# An antibody against the helices of a SEL1-like repeat protein

An arginine stood out from one helix of the target, a SEL1-like repeat protein from Escherichia coli, offering a charged tip for salt bridges and a long stem for hydrophobic packing. The binder was an antibody Fv. Every structure and binding outcome here came from prediction rather than measurement.

Target sequence: MKSLNGAGREKASRACYFIGSQYLSGHGVTQNNDLAVAWFYLAAKLGLPEAIEYISGIEKQFSAEMLKPARIEANRINAKHYLVQIPFPELLAESEAEVVVKGAK

Starting Fv: VH: EVQLVQSGAEVKKPGESLNISCKASGYDFEDASIAWVRQLPGKGLEWMGIIDPLYSFPRYSPSFQGQVTISADKSISTAYLQWRSLKASDSAVYYCARYQFKSLDLDLWGRGTLVTVSS VL: QSVLTQPPSVSGAPGQRVTISCAGSSSNIGGSINVYWYQQLPGTAPKLLIYGNDKRPSGVPDRFSGSKSGTSASLAITGLQAEDEADYYCQSSDFSGPIIAVFGTGTKVTVL

The predicted pose of the binder on its target:
């Protein structure tokens, strides 16, 4: 598993923030708050100061339970892209769990 | 030297279009964002929006969403603020400023572009 | 959308201390969002005065200082000089809706 270098880290963090902003606004994708926050978590873990400020603010405003779906999604996104070390190791089991669809599939 | 050079003053009529520019020099254009700030006569500063030139995707303050278009041309290190149809209430000074990703401050400002829209 | 509230004006004699308040909310200053200050001299573009709540860029005198507590921030000017007569704006990011920057309402400093 390779870490990004300094220049690659900066660009990756800006990309994560851009993608999160698209999900937050619904620009080019179906609007989704949990995915938006998941991408912002990854941008913050990569060191983007704007994302760090945003995450700090919403963590004061929303409970850990309310933010848990976004943290699970951050783990899932990271598993595909290897952007950082596992963002939320305590949620890894839930992040790897299959989604059970009730009724028809 | 490190600077943002804005296009000159504009005198327009209601209903006319306008494109004002902000050219960066002395730094790598892709290393920072460009923000646009409006100042109505005798009033304070209003954040209009920002563009990361790497992705050319602007973000707008809600008051300005759909009212203006922010864009950038990386090949000439230039950001733009555009109106399709000016109103008299658009008469203002418009600043561009460099937004630093590390410190999140507006550390470099253009001199402003005075736009006068008279009926 | 959210606005940071500043007094419309403050005044002081040369050599005095003046302070400018910047009142925000939990969706900006109170949410651990940094505060920035800009000075706008008459007829000129704004200039960065304070960043990261309390840091001065090179060239800004140490008689300018910033602080932040709770949902509010403050700019202090000590040893007030005639050249300090200007408008001053605080700025923060706001996340009550889409993430955007917001400026304070502005404060005119008059040197008596």
């Amino acid at each position: 598993m390779k870490s990004l270098n300094g220049a690659g880290r900066e660009k990756a963090s800006r990309a994560c923030y851009f993608i999160g902003s698209q999900y937050l606004s619904g620009h080019g994708v179906t609007q989704n708050n949990d995915l938006a926050v998941a991408w912002f978590y990854l941008a913050a873990k990569l060191g983007l100061p704007e994302a760090i400020e945003y995450i700090s603010g919403i963590e004061k405003q929303f409970s850990a339970e309310m933010l848990k779906p976004a943290r699970i999604e951050a783990n899932r996104i990271n598993a595909k892209h290897y952007l950082v070390q596992i963002p939320f190791p305590e949620l890894l089991a839930e992040s790897e769990a299959e989604v059970v669809v009730k009724g028809a599939k | 030297e490190v600077q943002l050079v804005q296009s000159g003053a504009e005198v327009k009529k209601p209903g006319e279009s306008l494109n004002i520019s902000c050219k960066a020099s002395g730094y790598d254009f892709e290393d920072a964002s460009i923000a646009w700030v409006r100042q109505l006569p005798g009033k304070g500063l209003e954040w209009m929006g920002i563009i990361d030139p790497l992705y050319s995707f602007p973000r707008y303050s809600p008051s300005f969403q759909g009212q203006v278009t922010i864009s950038a041309d990386k090949s000439i290190s230039t950001a733009y603020l555009q109106w399709r149809s000016l109103k008299a209430s658009d008469s203002a000074v418009y600043y561009c400023a460099r937004y630093q990703f590390k410190s999140l401050d507006l550390d470099l400002w253009g001199r402003g572009t005075l736009v006068t829209v008279s009926s | 959308q959210s606005v940071l509230t500043q007094p419309p004006s403050v005044s002081g004699a040369p050599g005095q201390r003046v302070t400018i308040s910047c009142a925000g909310s939990s969706s900006n200053i109170g949410g651990s969002i940094n505060v920035y200050w800009y000075q706008q001299l008459p007829g000129t573009a704004p200039k960065l005065l304070i960043y990261g709540n309390d840091k001065r860029p090179s060239g800004v005198p140490d008689r300018f200082s910033g602080s932040k507590s709770g949902t509010s921030a403050s700019l202090a000017i000590t040893g007030l000089q005639a050249e300090d007569e200007a408008d001053y704006y605080c700025q923060s990011s706001d996340f009550s809706g889409p993430i955007i920057a917001v400026f304070g309402t502005g404060t005119k400093v008059t040197v008596l």

Numbering runs sequentially along each chain, and antibody residues are labelled heavy or light. The heavy chain surrounded that arginine, target R14, while the light chain lay mainly along the helix bearing target E53 and Y54. Each round was compared with the template, the best design up to that point.

## Aromatic patches on the target

The first round combined heavy Y55F with light S93D. The tyrosine had rested against target R14, A15 and F18 and hydrogen-bonded to the A15 backbone, while the serine grazed target E53. Predicted binding was far weaker, and the pair was dropped. No reliable complex emerged. A new carboxylate near E53 may have been repelled, though the two replacements were not tested separately.

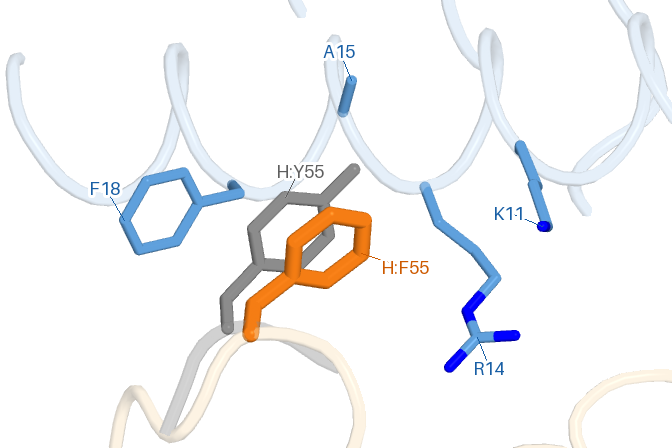
Heavy Y55F, laid onto the earlier pose near target K11, R14, A15 and F18, with the old side chain gray, the new one orange and target residues blue. Each close-up shows one of several predicted models, with close polar atoms joined by dashes; some don't hold up in repeat predictions, and the text doesn't count them.

Next, light I99P replaced a CDR-L3 isoleucine that had touched target L24, F40 and Y54. It was superior by the score and became the template. Proline kept Y54 and reached Y17, and heavy L54 gained contact with target K11, although light N34 stopped packing against E53. The compact ring may have steadied the loop beside the two tyrosines.

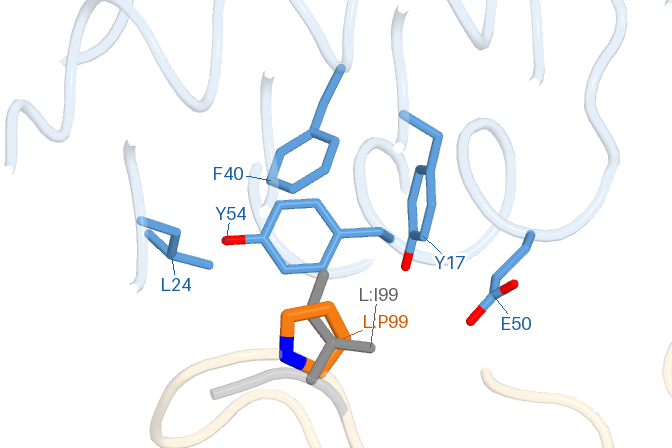
Light I99P with target Y17, L24, F40, E50 and Y54.

## Around the glutamates and the arginine

Round three paired heavy D31E with light N34D. The aspartate had only skimmed target R14, and the asparagine's backbone had hydrogen-bonded to target E53. The pair was computed to be strongly unfavorable. Heavy E31 brushed target E10 and R14, while light D34 kept the backbone bond but set its negative charge beside E53. Repulsion was a plausible cause.

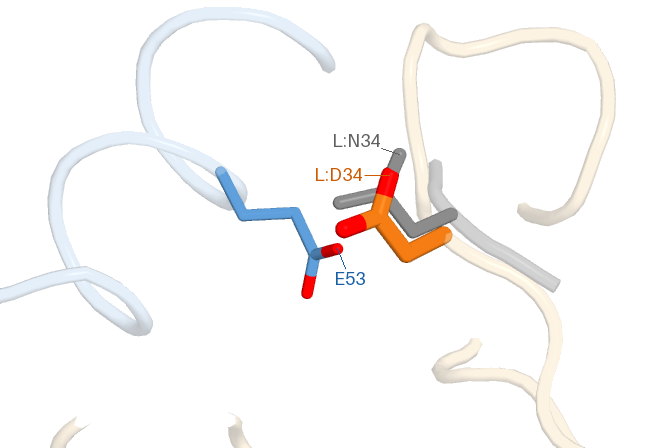
Light N34D beside target E53.

In heavy R59F with light G31T, the arginine had lain against target Y17 and formed a salt bridge with E50, while the glycine had lightly touched target S56, G57 and K60. The variant was far inferior by the score, and its placement was uncertain. Phenylalanine could not supply the salt bridge, and threonine may have crowded the helix.

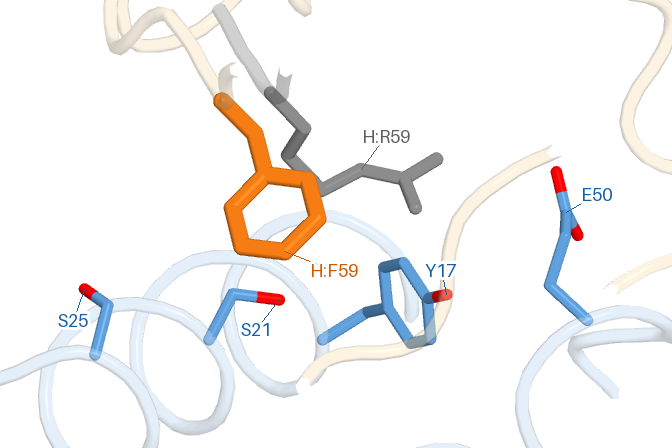
Heavy R59F near target Y17, S21, S25 and E50.

Heavy K102W/L104F put two aromatics into CDR-H3. The lysine had grazed target P49, and the leucine had nestled against P49, E50 and E53. These replacements were predicted to diminish binding sharply. Without a dependable model, one could only suspect excess bulk or the loss of a positive charge near an acidic surface.

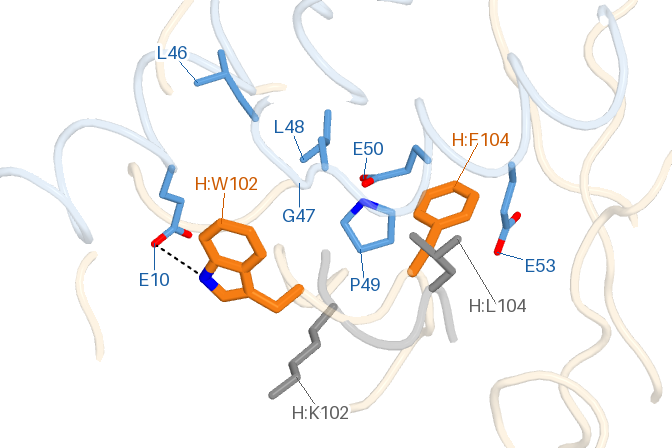
Heavy K102W/L104F near target L48, P49, E50 and E53.

Round six tried heavy D52Q with light G31H. The aspartate had formed a salt bridge with target R14, and the glycine again sat at the edge of target S56, G57 and K60. Predicted binding fell steeply, with no trustworthy docking. Neutral glutamine would have left R14 without that charge partner, although histidine's size could also have mattered.

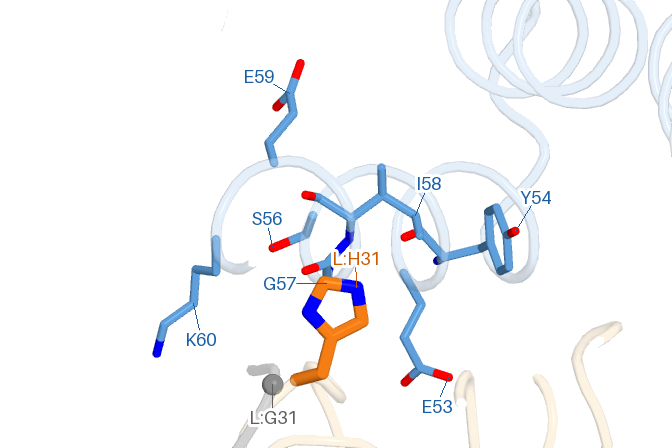
Light G31H, laid onto the earlier pose near target S56, G57 and K60.

Heavy Y55K/F101L altered two rings that lay against target R14. In this template, the tyrosine also touched A15 and hydrogen-bonded to the K11 backbone. The combination was computed to be highly unfavorable, and the complex was poorly defined. It probably stripped away aromatic cover while bringing a positive charge toward the arginine.

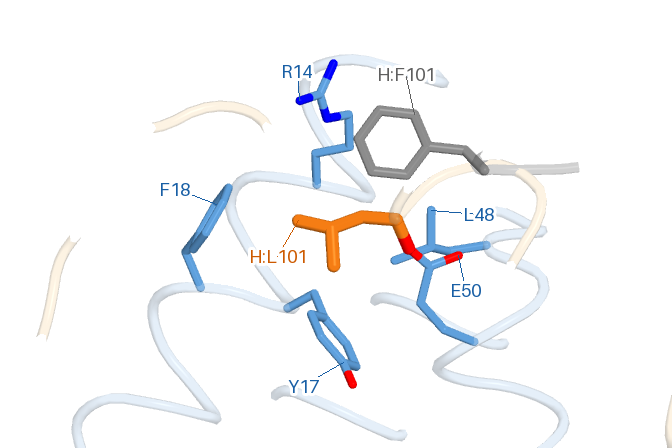
Heavy F101L near target R14, Y17, F18, L48 and E50.

## The CDR3 loops

Heavy D105S changed a residue with no consistent contact to the target. Predicted binding was much weaker, and the Fv had no dependable placement. Contacts did not explain this, but the aspartate may have helped shape CDR-H3.

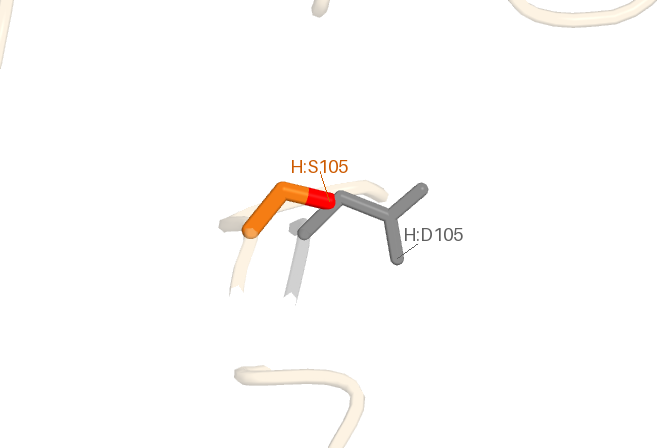
Heavy D105S, with no target residue close enough to draw.

Heavy Y99V came with light F95R. The tyrosine had leaned on target E50, and the phenylalanine had covered target Y54, G57, I58 and Q61. This design was markedly inferior by the score and gave no convincing complex. Valine probably lacked the reach, and arginine seemed ill suited to a largely nonpolar patch, but either could have been responsible. The template still carried only light I99P.

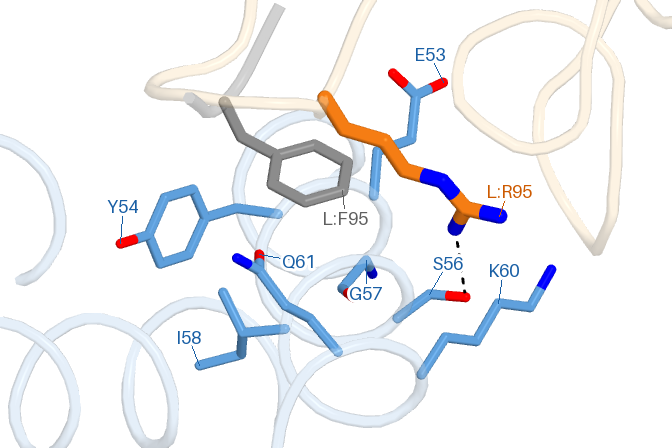
Light F95R near target Y54, G57, I58 and Q61.

## CDR-L1 and the heavy-chain contacts

Round ten tested light G31D/S32G, replacing the lightly touching glycine and a serine hydrogen-bonded to target K60. The pair was predicted to diminish binding and was set aside. Light D31 made backbone hydrogen bonds with target S56 and K60, and light F95 gained contact with E53, but light G32 only skimmed E53 and S56. Losing the serine's bond or loosening the loop may have outweighed those gains.

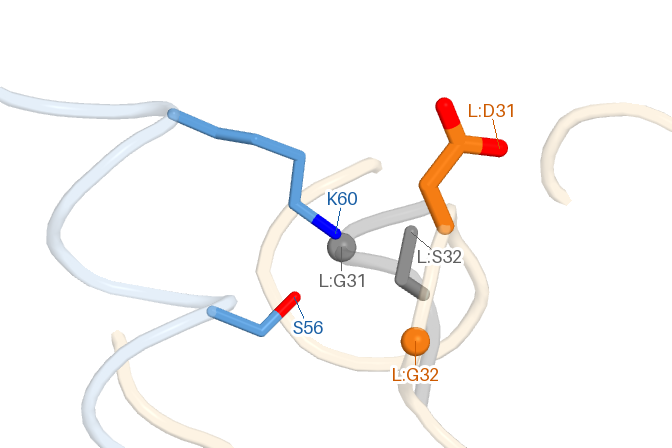
Light G31D/S32G near target S56 and K60, with the old binder laid onto the new pose.

Heavy Y55F returned, now with light I33F. The tyrosine had touched target R14 and A15 and bonded to the K11 backbone, and the isoleucine had rested on target E53. Predicted binding was stronger, so both entered the template. Heavy F55 contacted R14, A15 and F18, while light F33 spanned E53 and Y54. The K11 bond disappeared, as did light N34's backbone bond to E53, but broader ring packing apparently compensated. This also cast more suspicion on light S93D in round one, although the template had changed since.

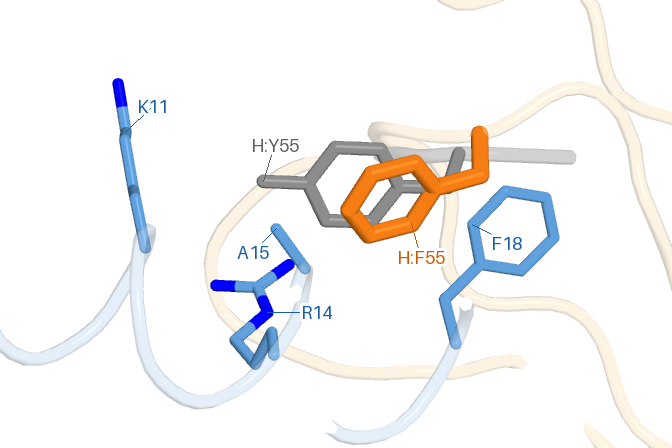
Heavy Y55F with target K11, R14, A15 and F18.

Round twelve joined heavy L104F to light F33Y. The leucine had touched target P49, E50 and E53, and the phenylalanine E53 and Y54. The result was computed to be very unfavorable, with no credible binding geometry. Both variants containing heavy F104 had now fared badly, suggesting limited room, though the added hydroxyl could also have been costly.

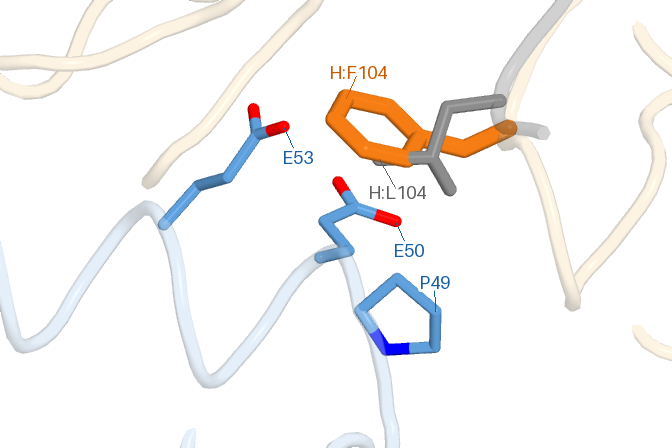
Heavy L104F near target P49, E50 and E53.

## Facing E50 and E53

Light N34S/S93K replaced an asparagine hydrogen-bonded to target E53 and a serine that by then had no lasting target contact. The pair was predicted to boost binding and was carried forward. Light S34 bonded to E53 through both backbone and side chain, light K93 lay against target E50, and heavy Y99 gained a hydrogen bond to E50. A small donor and a nearby positive charge plausibly suited this acidic patch, though neither earned the credit alone.

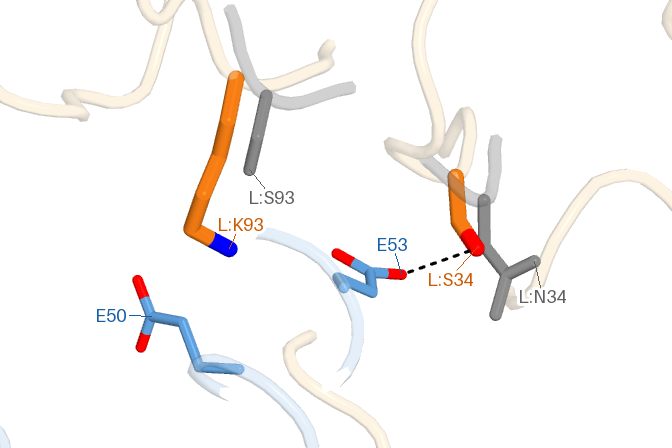
Light N34S/S93K with target E50 and E53.

Light S34R then replaced the serine that held target E53 by those hydrogen bonds. Predicted binding was about the same, so serine stayed. Arginine packed against E53 and formed a salt bridge, apparently an even trade.

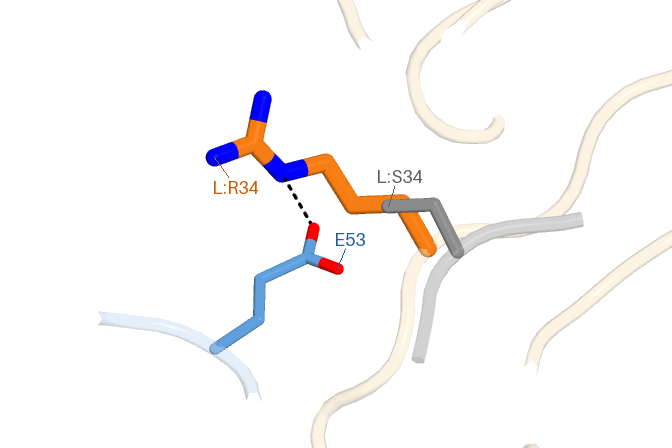
Light S34R beside target E53.

Heavy L104N swapped the leucine on target P49, E50 and E53 for a polar residue of similar size. It was roughly level by the score, and leucine was retained. Asparagine touched only E50, suggesting that the wider hydrophobic contact was dispensable.

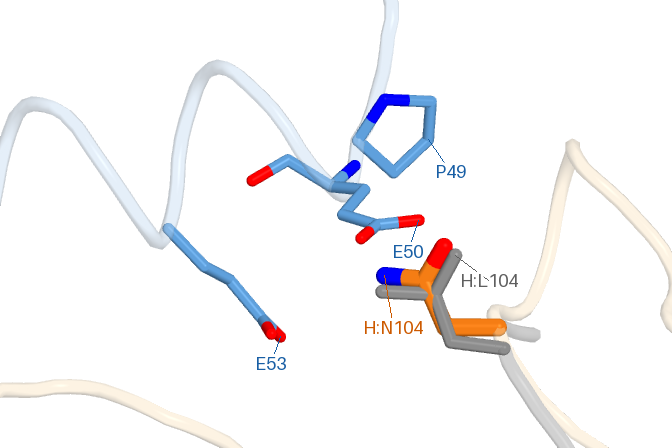
Heavy L104N near target P49, E50 and E53.

## The whole interface

The best design came from round thirteen and carried heavy Y55F and light I33F/N34S/S93K/I99P. It was far superior to the start by the score, with a confidently modelled interface.

Final Fv: VH: EVQLVQSGAEVKKPGESLNISCKASGYDFEDASIAWVRQLPGKGLEWMGIIDPLFSFPRYSPSFQGQVTISADKSISTAYLQWRSLKASDSAVYYCARYQFKSLDLDLWGRGTLVTVSS VL: QSVLTQPPSVSGAPGQRVTISCAGSSSNIGGSFSVYWYQQLPGTAPKLLIYGNDKRPSGVPDRFSGSKSGTSASLAITGLQAEDEADYYCQSKDFSGPPIAVFGTGTKVTVL

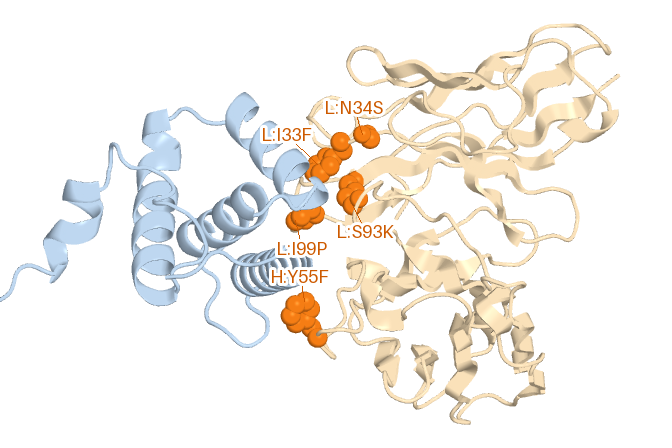
The final complex, with the target pale blue, the binder pale orange and side chains that differ from the start as orange spheres.

Around target R14, the predictions favored an acidic partner at heavy D52 and hydrophobic cover from heavy L54, F55 and F101, with heavy F57 extending onto target F18. Around target Y54, they favored nonpolar rings at light F33, F95 and P99. Target E50 and E53 were best served by hydrogen-bond donors and positive charge: heavy Y99, light K93, and serine or arginine at light 34. Heavy 104 accepted leucine or asparagine.

The predictions argued against acids at light 34 and 93, larger residues at light 31, phenylalanine at heavy 104, and giving up heavy D52, heavy R59 or the contacting rings, though all that evidence came from paired replacements. The one isolated warning was to keep heavy D105, even though it made no steady contact with the target.